Student: The target is a rhodanese domain-containing protein from Acuticoccus sediminis: MTRQVFRHIDVADALTLLDSPGIRVFDIRDKGSYDKRHVDGARHLTILDFETVIKTTARDTVVLVYCYHGFASQEYAAAFCDFGFQTVYSLDGGFEAWAQAVDQPPVRGDAGWLARGQRGAAPRHAAAG

The starting binder is a nanobody: QVQLQESGGGLVQPGGSLRLSCAASGSTSSIVIMGWYRQAPGKQRELVAAIFRGGNANYADSVKGRFTISRDNAKNTVYLQMNSLKPEDTAVYYCTAFYKLRDHRYWGQGTQVTVSS

Modelled complex:
């Protein structure tokens, strides 16, 4: 089996990716931040749960990982690839970029991607870090 | 084919500190995650802290803010700095490594930590 390398994805492309059947989306931020607001359908993931996820998820599953700003998620994405996952993305800009894009609708009629990204969205909170 | 050797356990007073070390040897290039479990008498083994090769780490709620896991990749060694120790932290602490190619988890033989007046 050829080992894959994870891919970077920006928010605009990730909004389309979220429509993929069977996609698994993992939020690696702290549990409190996950509980307050997360990408619709995302599951909370820590290193403490990683082995279980690896053992219970098919290798052809499309995986998207995000953190606060898109840096820590790259290590998780690489780890998924190390265990044979074929299609793995890390979200550039993380939750902060996603929330900003969802909360600030296009001024001049870019409603298509906005409609796909608005399910379950809440007003963004100002937060450190 | 990984061997894990723990050290640094002992007896300490409540509020004290200890630093555990775990050196990995053998086929260490395929280790993805290293970490620490602990087991108190009569209780199930529980994960305390774990760290990726690149430094991302997670902690059990019971130790957050008191314990810090770190690693030295050049020495294939992981450390657990344990501060503000409580009697509830008394346990055998086991080093563990999660190995990418075969979904295998390796264990050390354990080191005793006792927190007592």
């Amino acid at each position: 089996m050829t080992r894959q390398v994870f891919r970077h994805i920006d928010v605009a492309d990730a909004l389309t990716l979220l429509d993929s059947p069977g996609i698994r989306v993992f939020d690696i931020r702290d549990k409190g931040s996950y509980d307050k607001r997360h990408v619709d359908g995302a599951r909370h993931l820590t290193i403490l749960d990683f082995e279980t996820v690896i053992k219970t998820t098919a290798r052809d599953t499309v995986v998207l990982v995000y953190c606060y700003h898109g840096f820590a998620s790259q290590e998780y994405a690489a780890a998924f690839c190390d265990f044979g996952f074929q299609t793995v993305y890390s979200l550039d800009g993380g939750f902060e970029a996603w929330a900003q894009a969802v909360d600030q609708p296009p001024v001049r009629g870019d409603a298509g991607w906005l409609a796909r990204g608005q399910r379950g969205a809440a007003p963004r909170h100002a937060a450190a870090g | 084919q990984v061997q894990l050797q723990e050290s640094g356990g002992g007896l300490v007073q409540p509020g004290g500190s200890l630093r555990l070390s775990c050196a990995a040897s053998g086929s260490t290039s395929s280790i993805v995650i290293m970490g620490w479990y602990r087991q108190a008498p009569g209780k199930q083994r529980e994960l305390v802290a774990a760290i990726f090769r690149g430094g991302n780490a997670n902690y059990a709620d019971s130790v957050k803010g008191r314990f810090t896991i770190s690693r030295d990749n050049a020495k294939n060694t992981v450390y657990l700095q344990m501060n503000s120790l409580k009697p509830e932290d008394t346990a055998v602490y086991y080093c563990t490594a999660f190995y990418k190619l075969r979904d295998h988890r390796y264990w050390g033989q354990g080191t005793q930590v006792t927190v007592s007046s």

How does it sit?

Tutor: Every structure and binding effect here is computed, not measured. Numbering runs sequentially along each chain, without an antibody scheme. The site is mostly helical. CDR1 and CDR2 cover the target's hydrophobic Ile47, Phe50, Tyr76 and Phe83, and CDR2 hydrogen-bonds to its Glu75. CDR3 forms salt bridges with target Glu51, Arg59 and Asp82. This design is our first reference.

Student: Binder Phe52 rests on target Ile47, Glu75, Tyr76 and Ala79. Is Phe52→Thr likely to reinforce the interaction?

Tutor: No, it likely undermines it severely. No reliable pose emerges, perhaps because threonine is too small and polar to cover this patch.

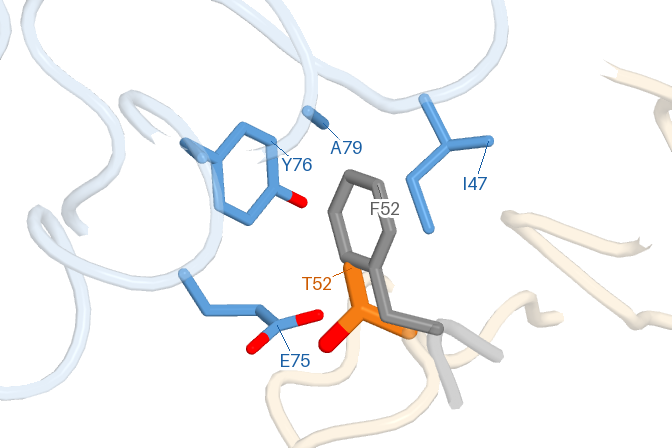
Phe52→Thr, with the old side chain gray, the new one orange, and target Ile47, Glu75, Tyr76 and Ala79 blue. The close-ups each come from a single predicted structure, whose polar contacts are dashed; a bond that most other predictions lack is treated as absent in the text.

Student: Binder Asp103 touches target Lys55 and pairs with Arg59. How does Asp103→Glu change affinity?

Tutor: It probably leaves it unchanged, so the reference stays. Glutamate touches target Ile54 instead of Lys55 and keeps the salt bridge, suggesting either acid serves.

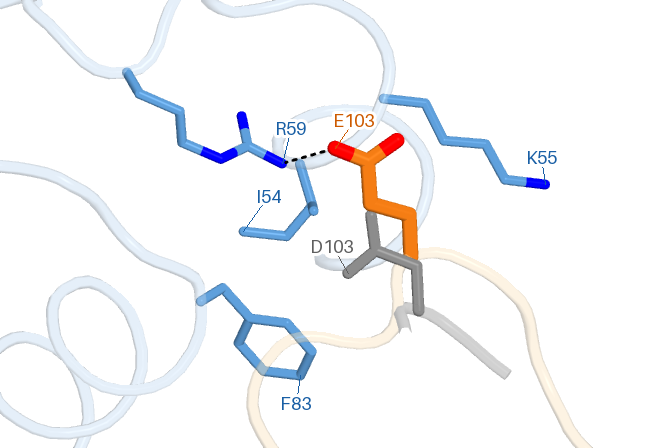
Asp103→Glu beside target Ile54, Lys55 and Arg59.

Student: Binder Val32 contacts target Phe83, while Gly55 grazes target Glu75. Could Val32→Arg/Gly55→Tyr give a tighter hold?

Tutor: No, a looser hold is predicted. Arg32 reaches target Ala78 and Ala79 and pairs with Asp82, while Tyr55 stays peripheral. Losing the Phe83 contact and binder Asp103's salt bridge may outweigh those gains.

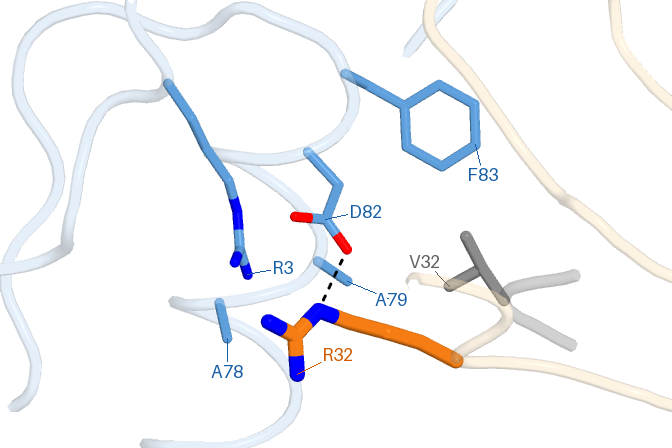
Val32→Arg near target Ala78, Ala79, Asp82 and Phe83.

Student: Binder Ile33 lies against target Ile47 and Phe50, sharing Ile47 with binder Phe52. Is Ile33→Asn/Phe52→Arg likely to strengthen the interaction?

Tutor: No, it is likely much weakened, with no dependable pose. Two polar replacements presumably suit this hydrophobic surface poorly.

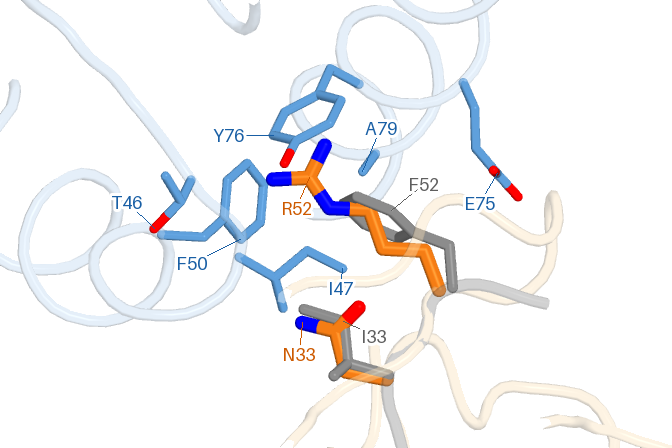
Ile33→Asn/Phe52→Arg laid onto the reference pose, near target Ile47, Phe50 and Tyr76.

Student: Binder Asn56 hydrogen-bonds to target Glu75, and Asn58 to target Tyr76 and the Ile47 backbone. What does Asn56→Arg/Asn58→Arg do to affinity?

Tutor: It probably lowers it sharply. The binder cannot be placed confidently; long arginines may not fit where short amides make close hydrogen bonds.

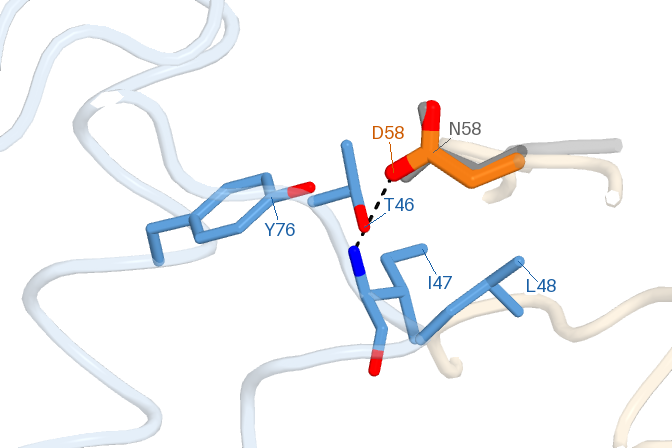
Asn58→Asp beside target Thr46, Ile47, Leu48 and Tyr76.

Student: That replacement pair belongs later in the sequence. Before it comes Asn58→Asp/Lys100→Glu, where binder Lys100 touches target Phe83, pairs with Asp82 and lies near Arg3. How does affinity change?

Tutor: Probably very little, so neither replacement is kept. Asp58 preserves both hydrogen bonds. Glu100 pairs with target Arg3 but sits near Asp82, apparently swapping which neighbour attracts and which repels.

Student: Binder Ala50 touches target Ile47, and Asp103 pairs with target Arg59. Could Ala50→Arg/Asp103→Arg tighten the hold?

Tutor: No, a far looser hold is expected, without a credible pose. Crowding at Ile47 and repulsion from Arg59 are both plausible causes.

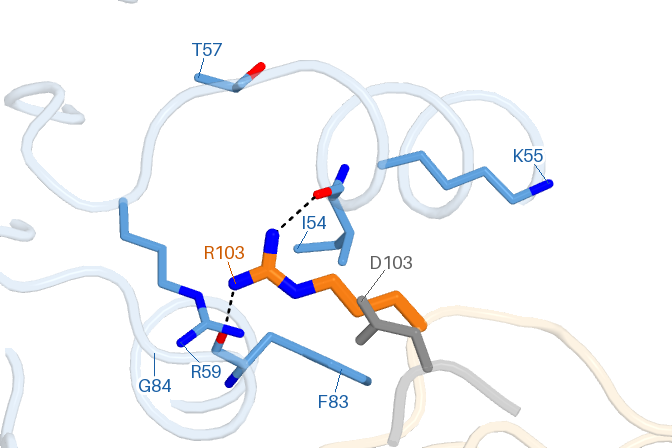
Asp103→Arg near target Ile54, Lys55 and Arg59.

Student: Asn56→Arg/Asn58→Arg falls here. Does it replace the reference?

Tutor: No. With its interaction likely undermined so badly, the starting design remains.

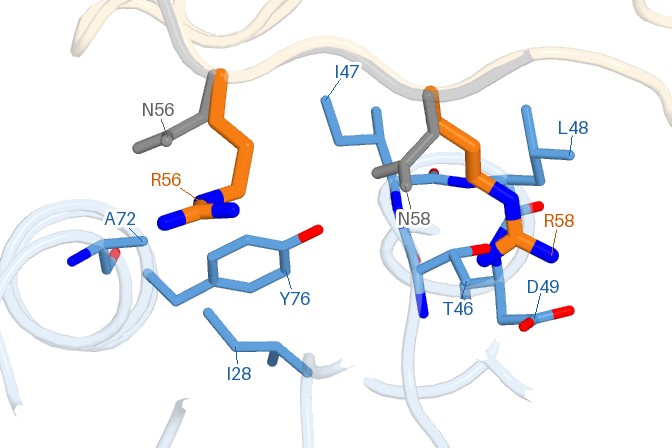
Asn56→Arg/Asn58→Arg laid onto the reference pose, near target Ile47, Ala72 and Tyr76.

Student: Binder Gly55 skims target Glu75, while Asn56 bonds to it and touches target Ala72. How does Gly55→Lys/Asn56→Lys change affinity?

Tutor: It probably lowers it greatly. Lys56 still touches both residues but loses the hydrogen bond, and neither lysine forms a salt bridge. Binder Asn58 also loses its bond to the target backbone. Hydrogen-bond geometry seems to matter more here than opposite charge.

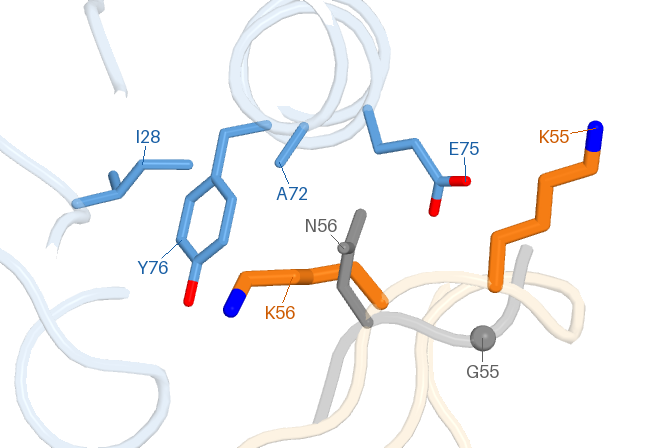
Gly55→Lys/Asn56→Lys near target Ala72, Glu75 and Tyr76.

Student: Binder Ala50 and Phe52 both meet target Ile47. Could Ala50→Ile/Phe52→Asn give a tighter hold?

Tutor: No, the modelled hold is far looser, and the pose is uncertain. Asparagine probably removes hydrophobic cover, and isoleucine may crowd its neighbours.

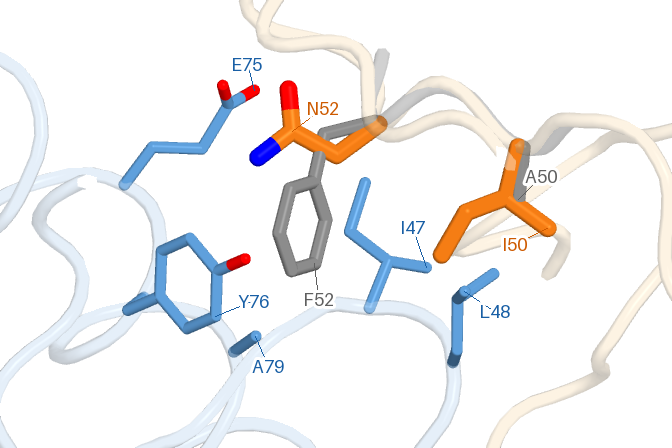
Ala50→Ile/Phe52→Asn laid onto the reference pose, near target Ile47, Leu48 and Tyr76.

Student: Binder Tyr59 brushes target Leu48, and Phe98 leans on target Glu51 and Phe83. Is Tyr59→Phe/Phe98→Leu likely to reinforce the interaction?

Tutor: Yes, it is likely reinforced, and this becomes the reference. Both positions keep their partners, while binder Lys100 no longer lies close to target Arg3. Leucine may fit more easily, but this step cannot separate the replacements.

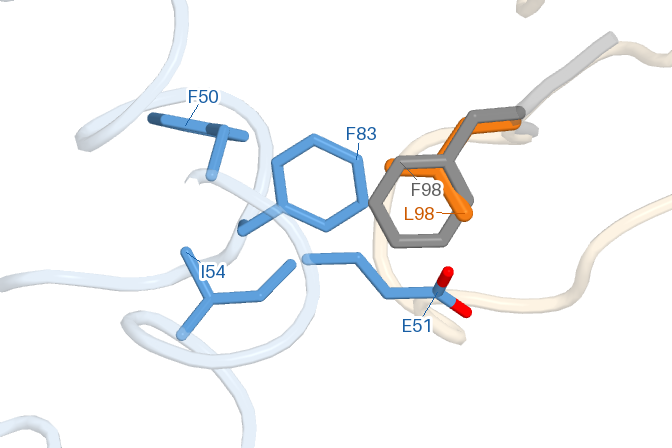
Phe98→Leu among target Phe50, Glu51, Ile54 and Phe83.

Student: Binder Tyr99 hardly reaches target Phe83. How does Tyr99→Gly change affinity?

Tutor: It probably raises it, so Gly99 joins the reference. The contacts don't explain why: glycine adds none, binder Leu101 loses a backbone hydrogen bond with target Asp82, and Asp103 leaves target Lys55.

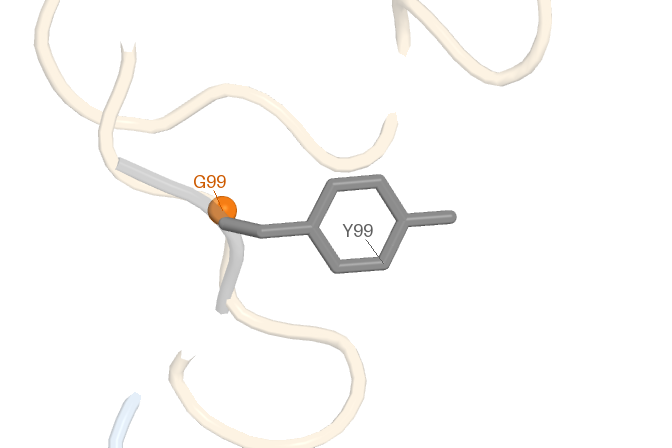
Tyr99→Gly, with no target residue close enough to draw.

Student: Binder Phe59 only grazes target Leu48. Could the reversal, Phe59→Tyr, tighten the hold?

Tutor: No, the predicted hold stays similar, and Phe59 remains. Tyrosine is equally peripheral, which suggests Leu98 supplies the gain from their joint step.

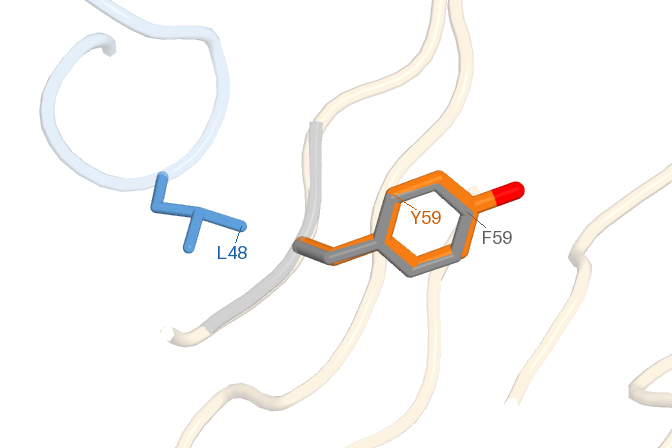
Phe59→Tyr beside target Leu48.

Student: Binder Ile33 covers target Ile47 and Phe50, and Asn56 bonds to target Glu75. Is Ile33→Asn/Asn56→Val likely to reinforce the interaction?

Tutor: No, it is likely undermined severely. Asn33 loses Phe50, valine touches target Ala72 and Glu75 without hydrogen bonding, and binder Lys100 loses its salt bridge. Each replacement seems mismatched to its surroundings, though their shares are unknown.

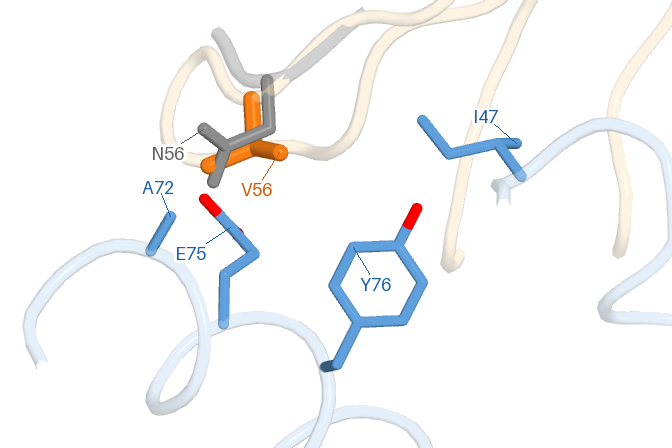
Asn56→Val near target Ala72, Glu75 and Tyr76.

Student: Binder Val32 now touches target Ala79 and Phe83. How does Val32→His change affinity?

Tutor: It probably lowers it sharply. Histidine keeps both partners and adds a hydrogen bond to target Asp82, so the contacts offer no explanation. Burying a larger, polar ring may be costly.

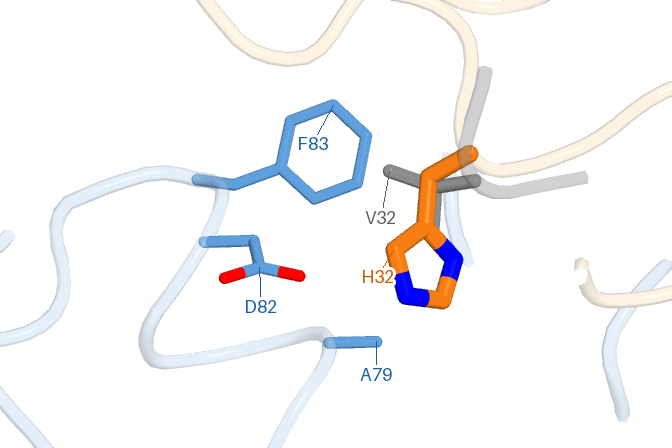
Val32→His against target Ala79, Asp82 and Phe83.

Student: Binder Gly99 skims target Phe83, and Arg105 pairs with target Glu51. Could Gly99→Phe/Arg105→His give a tighter hold?

Tutor: No, a looser hold is expected. Phe99 stays marginal, and His105 replaces the salt bridge with hydrogen bonds. Binder Leu101 gains contacts, but Lys100 and Asp103 lose their salt bridges too, so weaker charge pairing may be responsible.

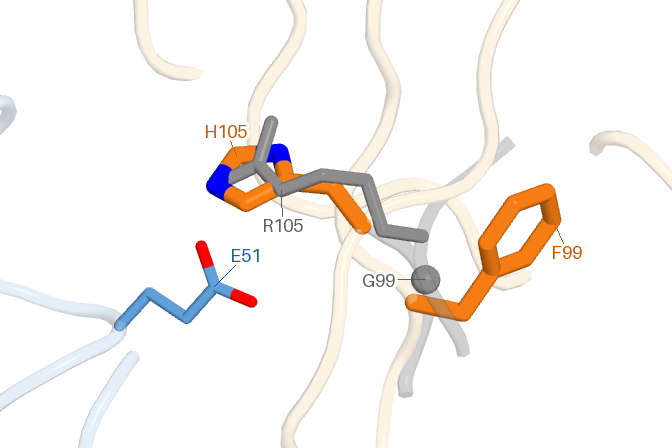
Gly99→Phe/Arg105→His with target Glu51.

Student: Binder Phe52 still covers target Ile47, Glu75, Tyr76 and Ala79, and Asn58 bonds to target Ile47 and Tyr76. Is Phe52→Leu/Asn58→Ser likely to reinforce the interaction?

Tutor: Yes, it is likely reinforced, and both replacements are kept. Leu52 retains every partner except Ala79. Ser58 keeps the Ile47 backbone bond but loses the one to Tyr76. Binder Ile33, Arg53 and Asn56 gain contacts with target Phe83, Glu75 and Tyr76 respectively, although Lys100's salt bridge goes. Smaller side chains may let the loops settle closer, but neither earns the credit alone.

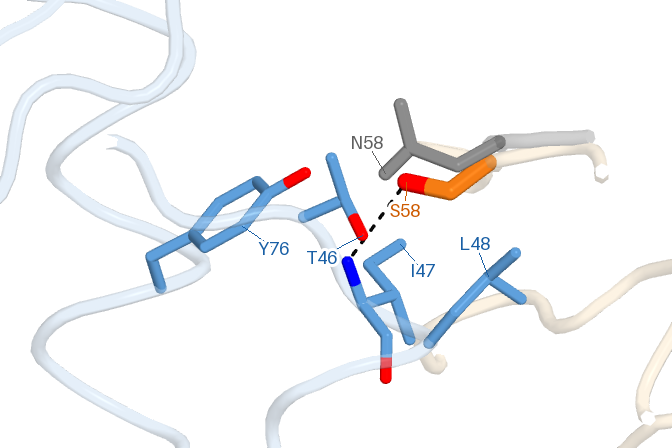
Asn58→Ser beside target Thr46, Ile47, Leu48 and Tyr76.

Student: Which design is best overall?

Tutor: The one carrying Phe52→Leu/Asn58→Ser/Tyr59→Phe/Phe98→Leu/Tyr99→Gly, with a confidently modelled interface and far better predicted binding than the start: QVQLQESGGGLVQPGGSLRLSCAASGSTSSIVIMGWYRQAPGKQRELVAAILRGGNASFADSVKGRFTISRDNAKNTVYLQMNSLKPEDTAVYYCTALGKLRDHRYWGQGTQVTVSS

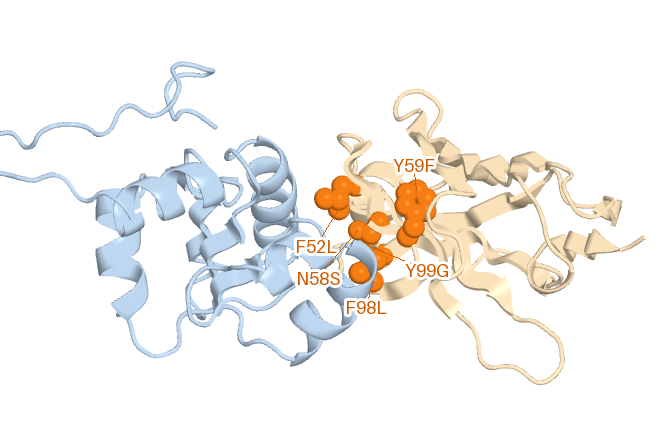
The final complex, target pale blue and binder pale orange, with changed side chains as orange spheres.

Student: What does this target want from a binder?

Tutor: The predictions favor hydrophobic side chains of modest size at binder positions 32, 33, 50, 52 and 98, covering target Ile47, Phe50, Tyr76 and Phe83. They favor short hydrogen-bonding residues at 56 and 58, facing target Glu75 and the Ile47 backbone. In CDR3 they favor glycine at 99, an acid at 103 for target Arg59, and arginine at 105 for target Glu51. They disfavor polar residues on the hydrophobic patch and long positive side chains introduced into CDR2, though several of these preferences rest on paired replacements.